# Nanobody substitutions against a PIN family toxin

The target is a putative toxin-antitoxin system toxin component of the PIN family, from Betaproteobacteria.

Target sequence: MTSLKRVIDTNILISAALSSQGAPAKLVQSALAQHRLVFSQATFDELRTRIYRPQFDRYISLEDRERLLRDFSACAIWVESGEPGQYCRDRDDDHFIEAALKAPAHCLVSGDKDLLEAPEVLGLRIVSVHQALDLLAND

Starting nanobody, numbered sequentially along the chain: EVQLVESGGGLVQPGRSLTLSCAASGSTYSGGMMGWYRQAPGKQRELVAAIIARLISYADSVKGRFTISRDNAKNSIYLQMNSLRPEDTALYYCARVNYGEPGSFYWGQGTQVTVSS

Computed backbone of the complex, before any changes:
């Protein structure tokens, strides 16, 4: 049986960090506590870069961002970064697909409508947050 | 090296409460990930509750009945277990992430909780 590993896109990870309520937080909390979250260096670097943007200064202190990054990295499963193939028109998303294929992940969790409408990238399931939660409930 | 010492287990009747404690020593990082896991006879170890950064996670089977808390000054976590059921019977382990080896945890020796009439 394929592992229940997940790659979760950056917007969902940040949404979970901004609010302890709601579907993003529930998904991310479960994935981290159960060792199902996958990073590559490329996908982790995107999170690091994004969470330090000034728009989050009033929501998350610098200390809390450091704690979040440290704990996420320590609780995650890591896969090697490489040069990704061209899977989609946004090259930044190629790193998420690469990480999901290399794990291999059960799914890539994304809010991107274009990715959700193209769910058959080399057998990789691309799902929304709510779909990912439904998969957890059926485990 | 990090050492984890659990306490507070015991034999209790269904519907009663227990509080588990876990103290970590030897840690160079206060506020790191810690959590409670349990293993019943013949079953795999499963998550009960964890604190990761600012996030708290509970297994669905314990939500509303169990509460995890943390005292960073004492480098300790606690598990308040209310409305205990026979299916909560297990060896309860404290865990702390190993920051030197991602995906690896330090584990305590466990404290037994038995819920039986």
């Amino acid at each position: 049986m394929t592992s229940l590993k997940r790659v979760i896109d950056t917007n969902i990870l940040i949404s979970a960090a901004l609010s302890s309520q709601g579907a993003p937080a529930k998904l991310v909390q479960s994935a981290l506590a159960q060792h199902r979250l996958v990073f590559s260096q490329a996908t982790f670097d995107e999170l690091r870069t994004r969470i330090y943007r000034p728009q989050f200064d009033r929501y998350i202190s610098l200390e809390d961002r450091e704690r979040l990054l440290r704990d996420f990295s320590a609780c995650a499963i890591w896969v090697e970064s490489g040069e990704p193939g061209q899977y989609c028109r946004d090259r930044d998303d190629d790193h998420f697909i690469e990480a999901a294929l290399k794990a291999p992940a059960h799914c890539l969790v994304s809010g991107d409508k274009d990715l959700l409408e193209a769910p058959e990238v080399l057998g990789l399931r691309i799902v929304s947050v709510h779909q990912a939660l439904d998969l957890l409930a059926n485990d | 090296e990090v050492q984890l010492v659990e306490s507070g287990g015991g034999l209790v009747q269904p519907g009663r409460s227990l509080t588990l404690s876990c103290a970590a020593s030897g840690s160079t990082y206060s506020g790191g990930m810690m959590g409670w896991y349990r293993q019943a006879p013949g079953k795999q170890r499963e998550l009960v509750a964890a604190i990761i950064a600012r996030l708290i996670s509970y297994a669905d089977s314990v939500k509303g009945r169990f509460t995890i808390s943390r005292d960073n000054a004492k480098n300790s976590i606690y598990l308040q277990m209310n409305s205990l059921r026979p299916e909560d019977t297990a060896l309860y382990y404290c865990a702390r992430v190993n920051y030197g080896e991602p995906g690896s945890f330090y584990w305590g020796q466990g404290t037994q909780v038995t819920v039986s009439s």

All structures and binding effects described here are computed predictions, not measurements.

## Round 1: A53Y

Binder A53, in CDR2, rests against target L68 and hydrogen-bonds through its backbone to target D71. With tyrosine here, the modelled interaction gets much stronger, and the variant becomes the parent sequence.

Y53 keeps both contacts and also reaches target A17, D64 and R67, while binder R54 stops packing against D64. The ring probably fills space between helical residues that a methyl group leaves empty.

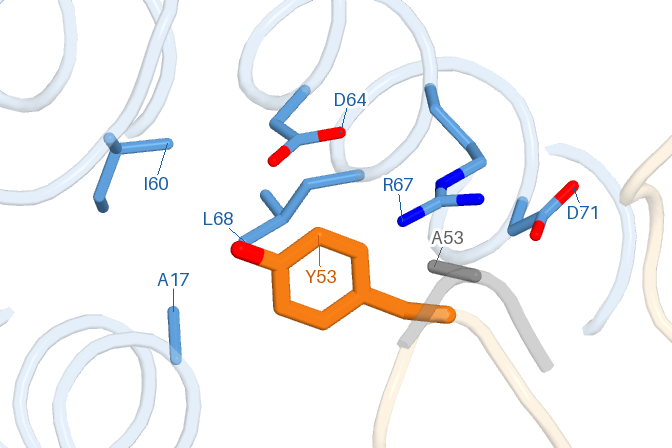
A53Y, with the old side chain gray, the new one orange, and target A17, I60, D64, R67, L68 and D71 blue. Each close-up shows one of several predicted models, with close polar atoms joined by dashes; the text goes by what most predictions agree on, which may be fewer bonds.

## Round 2: F105L

In CDR3, binder F105 lies against target H35. The leucine variant ranks lower, so phenylalanine stays.

L105 only grazes H35. Binder G32 and L55 gain contacts, but binder L47 leaves target A33 and binder I56 loses its backbone hydrogen bond to target Q29. An aromatic ring may meet the histidine better than a shorter, branched chain.

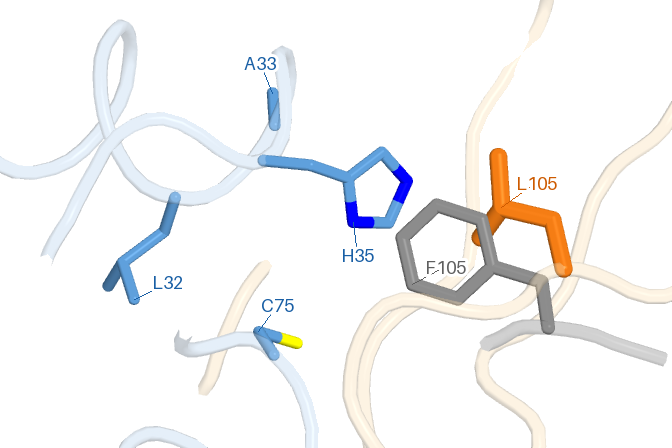
F105L beside target L32, A33, H35 and C75.

## Round 3: G32L and S104G

Binder G32 in CDR1 and S104 in CDR3 make only glancing contact with target D71 and H35, respectively. The double substitution scores far below the parent sequence and is dropped.

No reliable complex is predicted. Leucine may crowd D71, or glycine may loosen CDR3, but the effects cannot be separated.

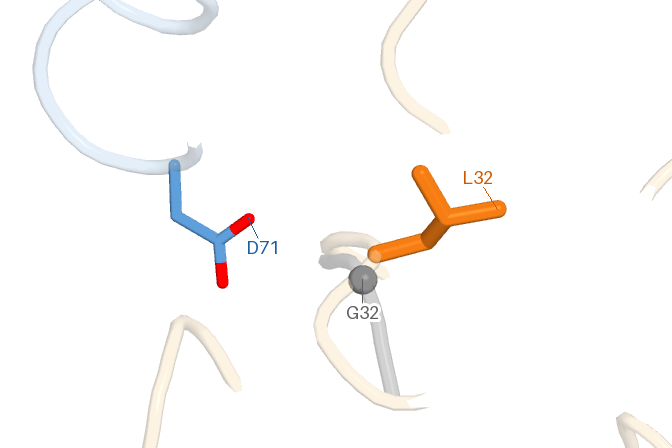
G32L near target D71.

## Round 4: I52H and I56N

Within CDR2, binder I52 touches target L32 and A33, while the backbone of I56 hydrogen-bonds to target Q29. The variant is far inferior by the score, and both isoleucines remain.

Its placement on the target is uncertain. Polar histidine plausibly suits the nonpolar patch poorly, although the asparagine could also be responsible.

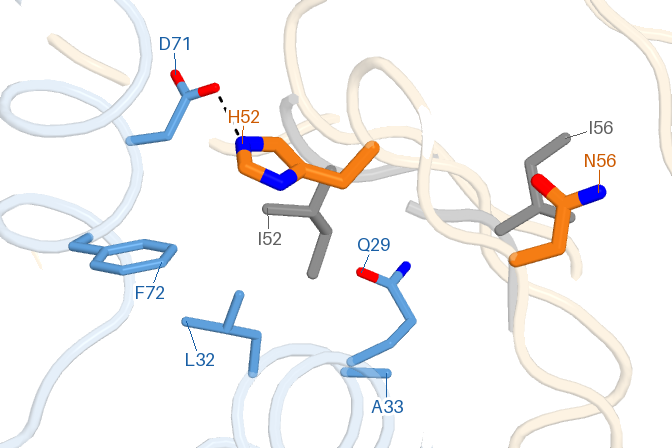
I52H and I56N with target Q29, L32, A33, D71 and F72.

## Round 5: Y29F

Binder Y29, in CDR1, lies along target R67 and R70. Phenylalanine, which lacks only the hydroxyl, ranks about level, and the parent sequence is unchanged.

F29 retains the contact with R70 alone, suggesting that the hydroxyl and the R67 contact contribute little.

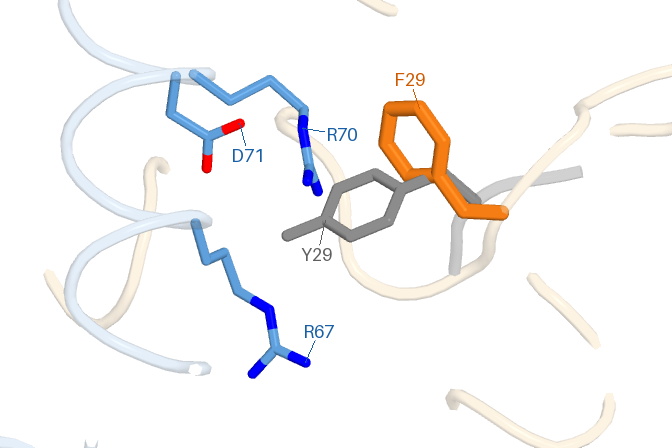
Y29F beside target R67, R70 and D71.

## Round 6: Y29W and V97Y

Both side chains grow: binder Y29, against target R67 and R70, and binder V97 in CDR3, against target A74 and C75. The pair ranks far lower and is not kept.

The prediction yields no dependable binding geometry. Tyrosine may be too large for the space valine occupies, but a penalty from tryptophan cannot be excluded.

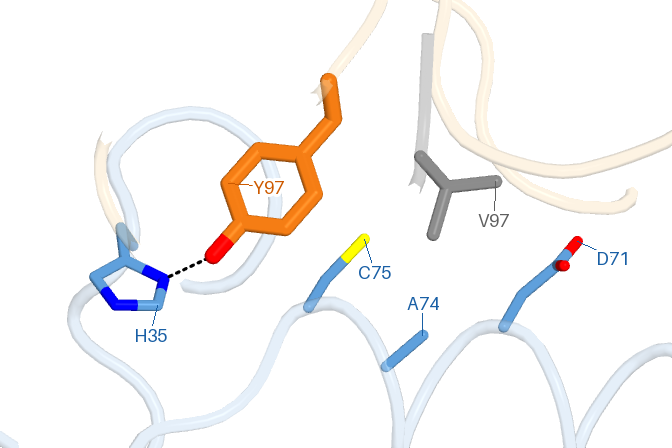
V97Y among target H35, D71, A74 and C75.

## Round 7: Y53R

The ring of binder Y53 contacts target A17, D64, R67 and L68. With arginine in its place, the modelled interaction gets much weaker, so tyrosine is retained.

The variant cannot be placed with confidence. Although target D64 and D71 offer negative charge, a flexible cation probably replaces the ring poorly against A17 and L68, and R67 may repel it.

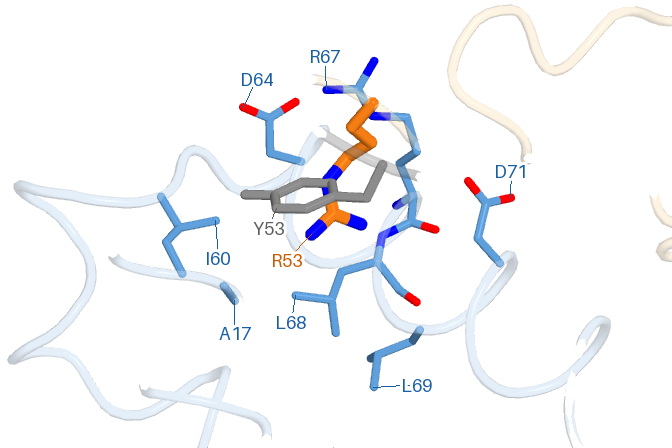
Y53R, laid onto the earlier design's pose, with target A17, D64, R67, L68 and D71.

## Round 8: Y29I

Isoleucine replaces binder Y29, whose ring meets target R67 and R70. This variant scores above the parent sequence and takes its place.

I29 still touches R70, and binder Y53 gains contact with target F72. A small shift in how CDR2 sits may help, but the contacts at position 29 do not explain the gain.

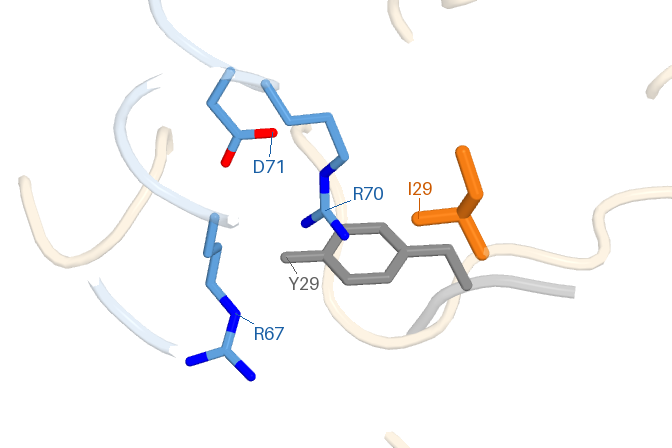
Y29I next to target R67, R70 and D71.

## Round 9: L55T

Binder L55, in CDR2, nestles against target Q29 and F72. Threonine is far inferior by the score and is discarded.

No trustworthy arrangement of the complex emerges. Shorter and more polar than leucine, threonine probably cannot span the gap between these two helical residues or cover the phenyl ring as well.

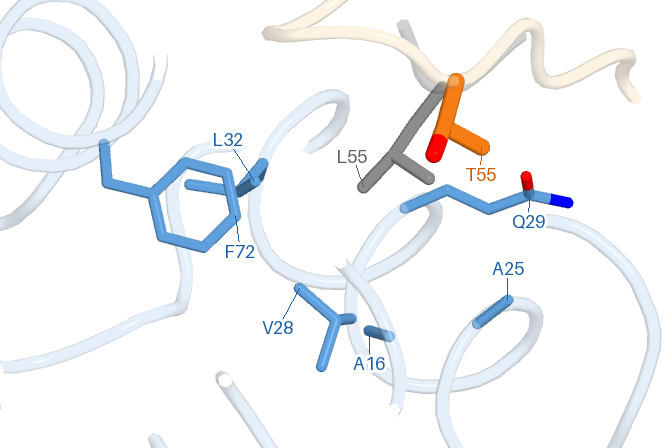
L55T, superimposed on the earlier design's pose, with target A16, A25, V28, Q29, L32 and F72.

## Round 10: I29Y and S57A

Binder I29, touching target R70, returns to tyrosine, while S57 in CDR2, touching target Q29, becomes alanine. The modelled interaction gets stronger, and both substitutions enter the parent sequence.

Each position keeps its partner. The new sequence differs only by S57A from the round 1 design, which ranks beneath it, so the gain points to alanine. Removing a hydroxyl may lower the cost of burying this small side chain.

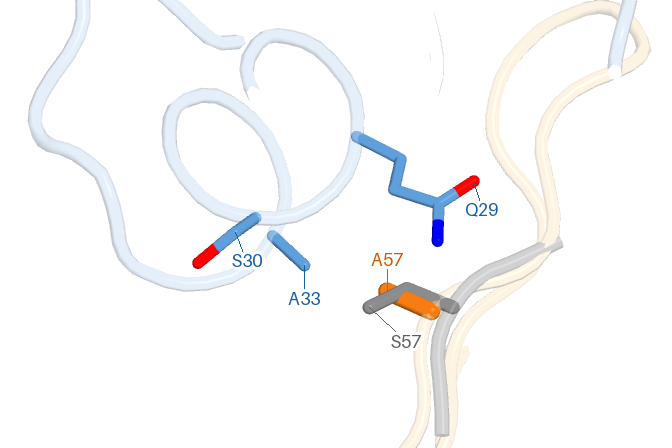
S57A facing target Q29, S30 and A33.

## Round 11: Y53R and R54S

Binder Y53 now contacts target A17, D64, R67, L68 and D71, and its CDR2 neighbor R54 forms a salt bridge with D64. Replacing both gives a variant that ranks far lower and is set aside.

The model finds no convincing bound position. Given round 7, Y53R is probably enough to explain this, leaving the cost of removing the charge at position 54 unknown.

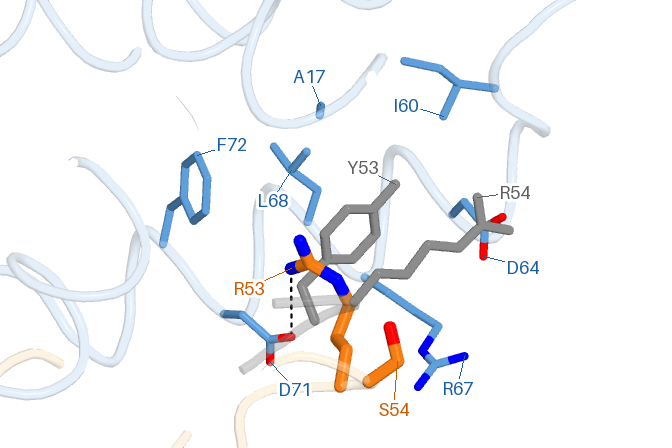
Y53R and R54S with target A17, D64, R67, L68 and D71.

## Round 12: Y53V

Valine puts a small nonpolar group where binder Y53 stretches from target A17 to D71. It scores far below the parent sequence, which keeps its tyrosine.

V53 still meets target D64, R67 and L68, but loses A17 and D71, including the backbone hydrogen bond. Binder I52 also trades target A33 and C75 for D71. Together with alanine and arginine, this suggests that the site favors a broad ring with long reach.

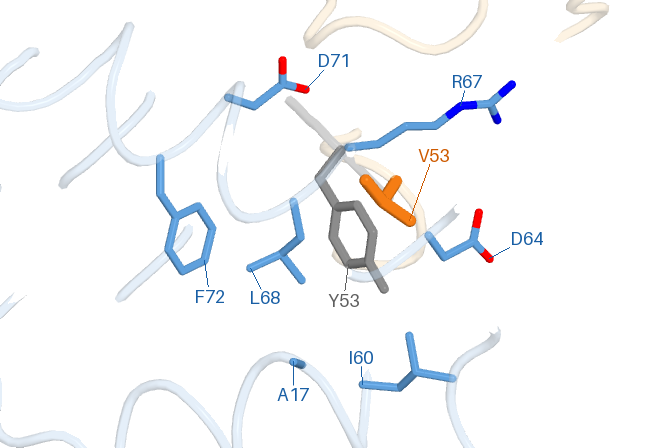
Y53V amid target A17, D64, R67, L68 and D71.

## Round 13: M33A and A57S

Binder M33, in CDR1, leans on target C75, and binder A57 on target Q29. The double substitution leaves the ranking essentially unchanged and is not adopted.

S57 keeps its partner, while the binder's new A33 only brushes target D71. Binder Y53 gains a hydrogen bond to the backbone of target A17, but binder Y37, V97 and F105 lose contacts. Since A57S alone would restore the lower-ranked round 1 design, M33A appears to compensate, perhaps by letting the interface resettle.

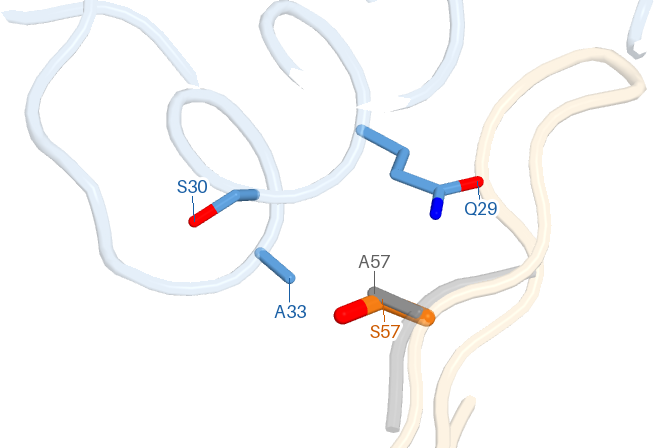
A57S opposite target Q29, S30 and A33.

## Round 14: V97P

Binder V97 sits against target A74 and C75. Proline scores about the same, and valine is carried forward.

P97 touches only A74. Binder F105 picks up target C75 and binder Y53 reaches target I60, while binder I52, Y99 and P102 give up some packing. These changes seem to balance, so another compact side chain is tolerated.

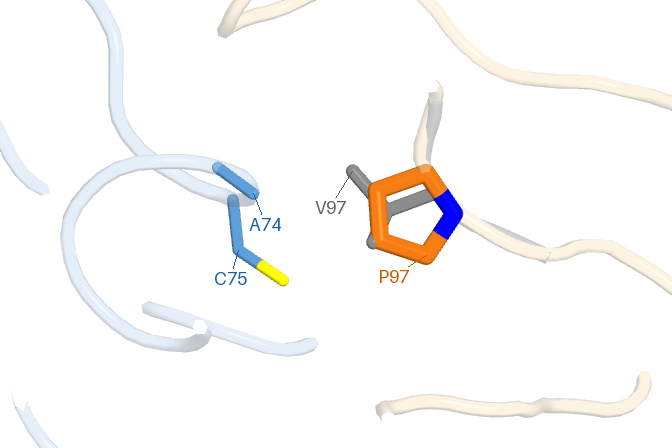
V97P beside target A74 and C75.

## Round 15: A57V

Valine adds bulk to binder A57, which abuts target Q29. The modelled interaction gets much weaker, and alanine stays.

V57 contacts target A33 instead. Binder I56 loses its backbone hydrogen bond to Q29, and binder Y99 and F105 lose packing against target D71 and H35, respectively. The branched side chain probably wedges the surfaces out of alignment.

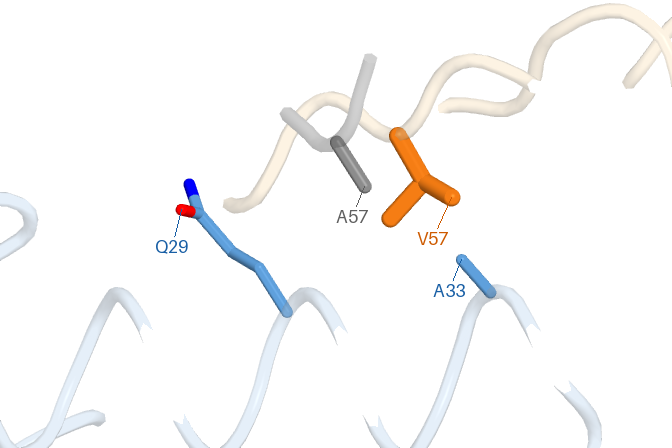
A57V near target Q29 and A33.

## Round 16: R54K

Binder R54 pairs with the carboxylate of target D64. Lysine ranks on a par with it, so the parent sequence stands.

K54 forms the same salt bridge, which suggests that arginine's particular shape is unnecessary when the charge is preserved.

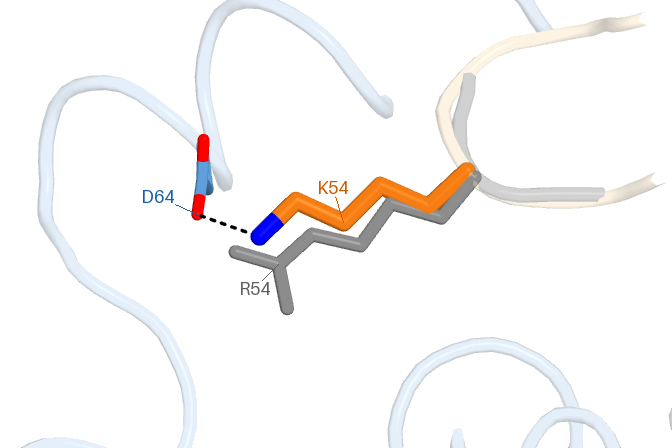
R54K with target D64.

## Round 17: Y29T and Y99R

Binder Y29 touches target R70, while Y99 in CDR3 covers target R70, D71 and A74 and hydrogen-bonds to D71. The variant is far inferior by the score and is not retained.

T29 has no persistent partner, and R99 merely skims A74. Binder L47 and P102 also lose packing against target A33 and A74, respectively. Loss of the Y99 ring and its hydrogen bond is a plausible cause, though neither substitution is tested alone.

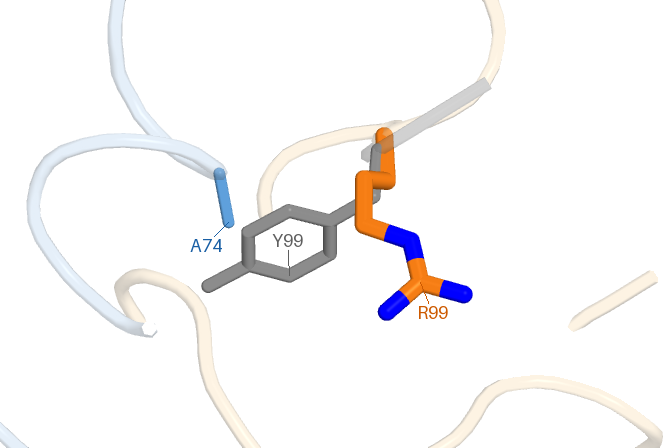
Y99R beside target A74, with the old binder laid onto the new pose.

## The final design

The round 10 design ranks highest overall, far above the start, from which it differs by A53Y and S57A. Its interface is predicted with confidence.

Final sequence: EVQLVESGGGLVQPGRSLTLSCAASGSTYSGGMMGWYRQAPGKQRELVAAIIYRLIAYADSVKGRFTISRDNAKNSIYLQMNSLRPEDTALYYCARVNYGEPGSFYWGQGTQVTVSS

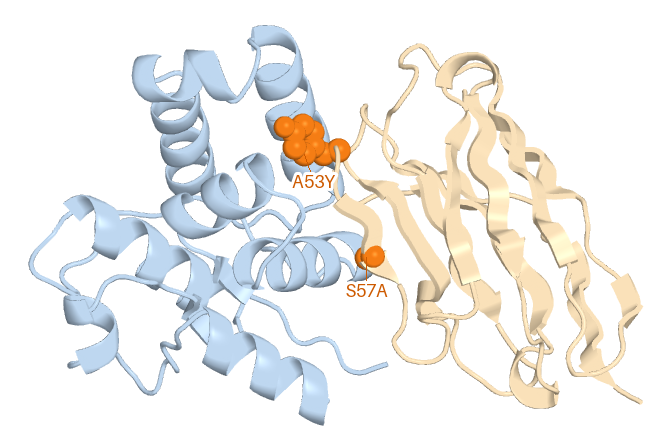
The whole final complex, with the target pale blue, the binder pale orange and the side chains that differ from the start as orange spheres.

## What this target wants from a binder

The predictions favor a closely fitted CDR2. Binder position 53 does best with tyrosine, reaching from target A17 to the helix bearing D64 through D71. Position 55 favors leucine against target Q29 and F72, and position 57 a very small side chain, preferably alanine. Either arginine or lysine at 54 pairs with target D64. Isoleucines at 52 and 56 are worth keeping, though the evidence concerns only the pair.

In CDR3, the predictions favor phenylalanine at 105 against target H35 and accept compact valine or proline at 97. Binder Y99 appears to anchor this loop near target D71, although its contribution is not isolated. CDR1 position 29 is more permissive, accepting tyrosine, phenylalanine or isoleucine, with isoleucine ahead when position 57 is serine.

The substitutions to avoid, by these predictions, are small or positively charged residues at 53, threonine at 55, valine at 57 and leucine at 105. Added bulk at 32 or 97 is also suspect, on the evidence of paired substitutions only.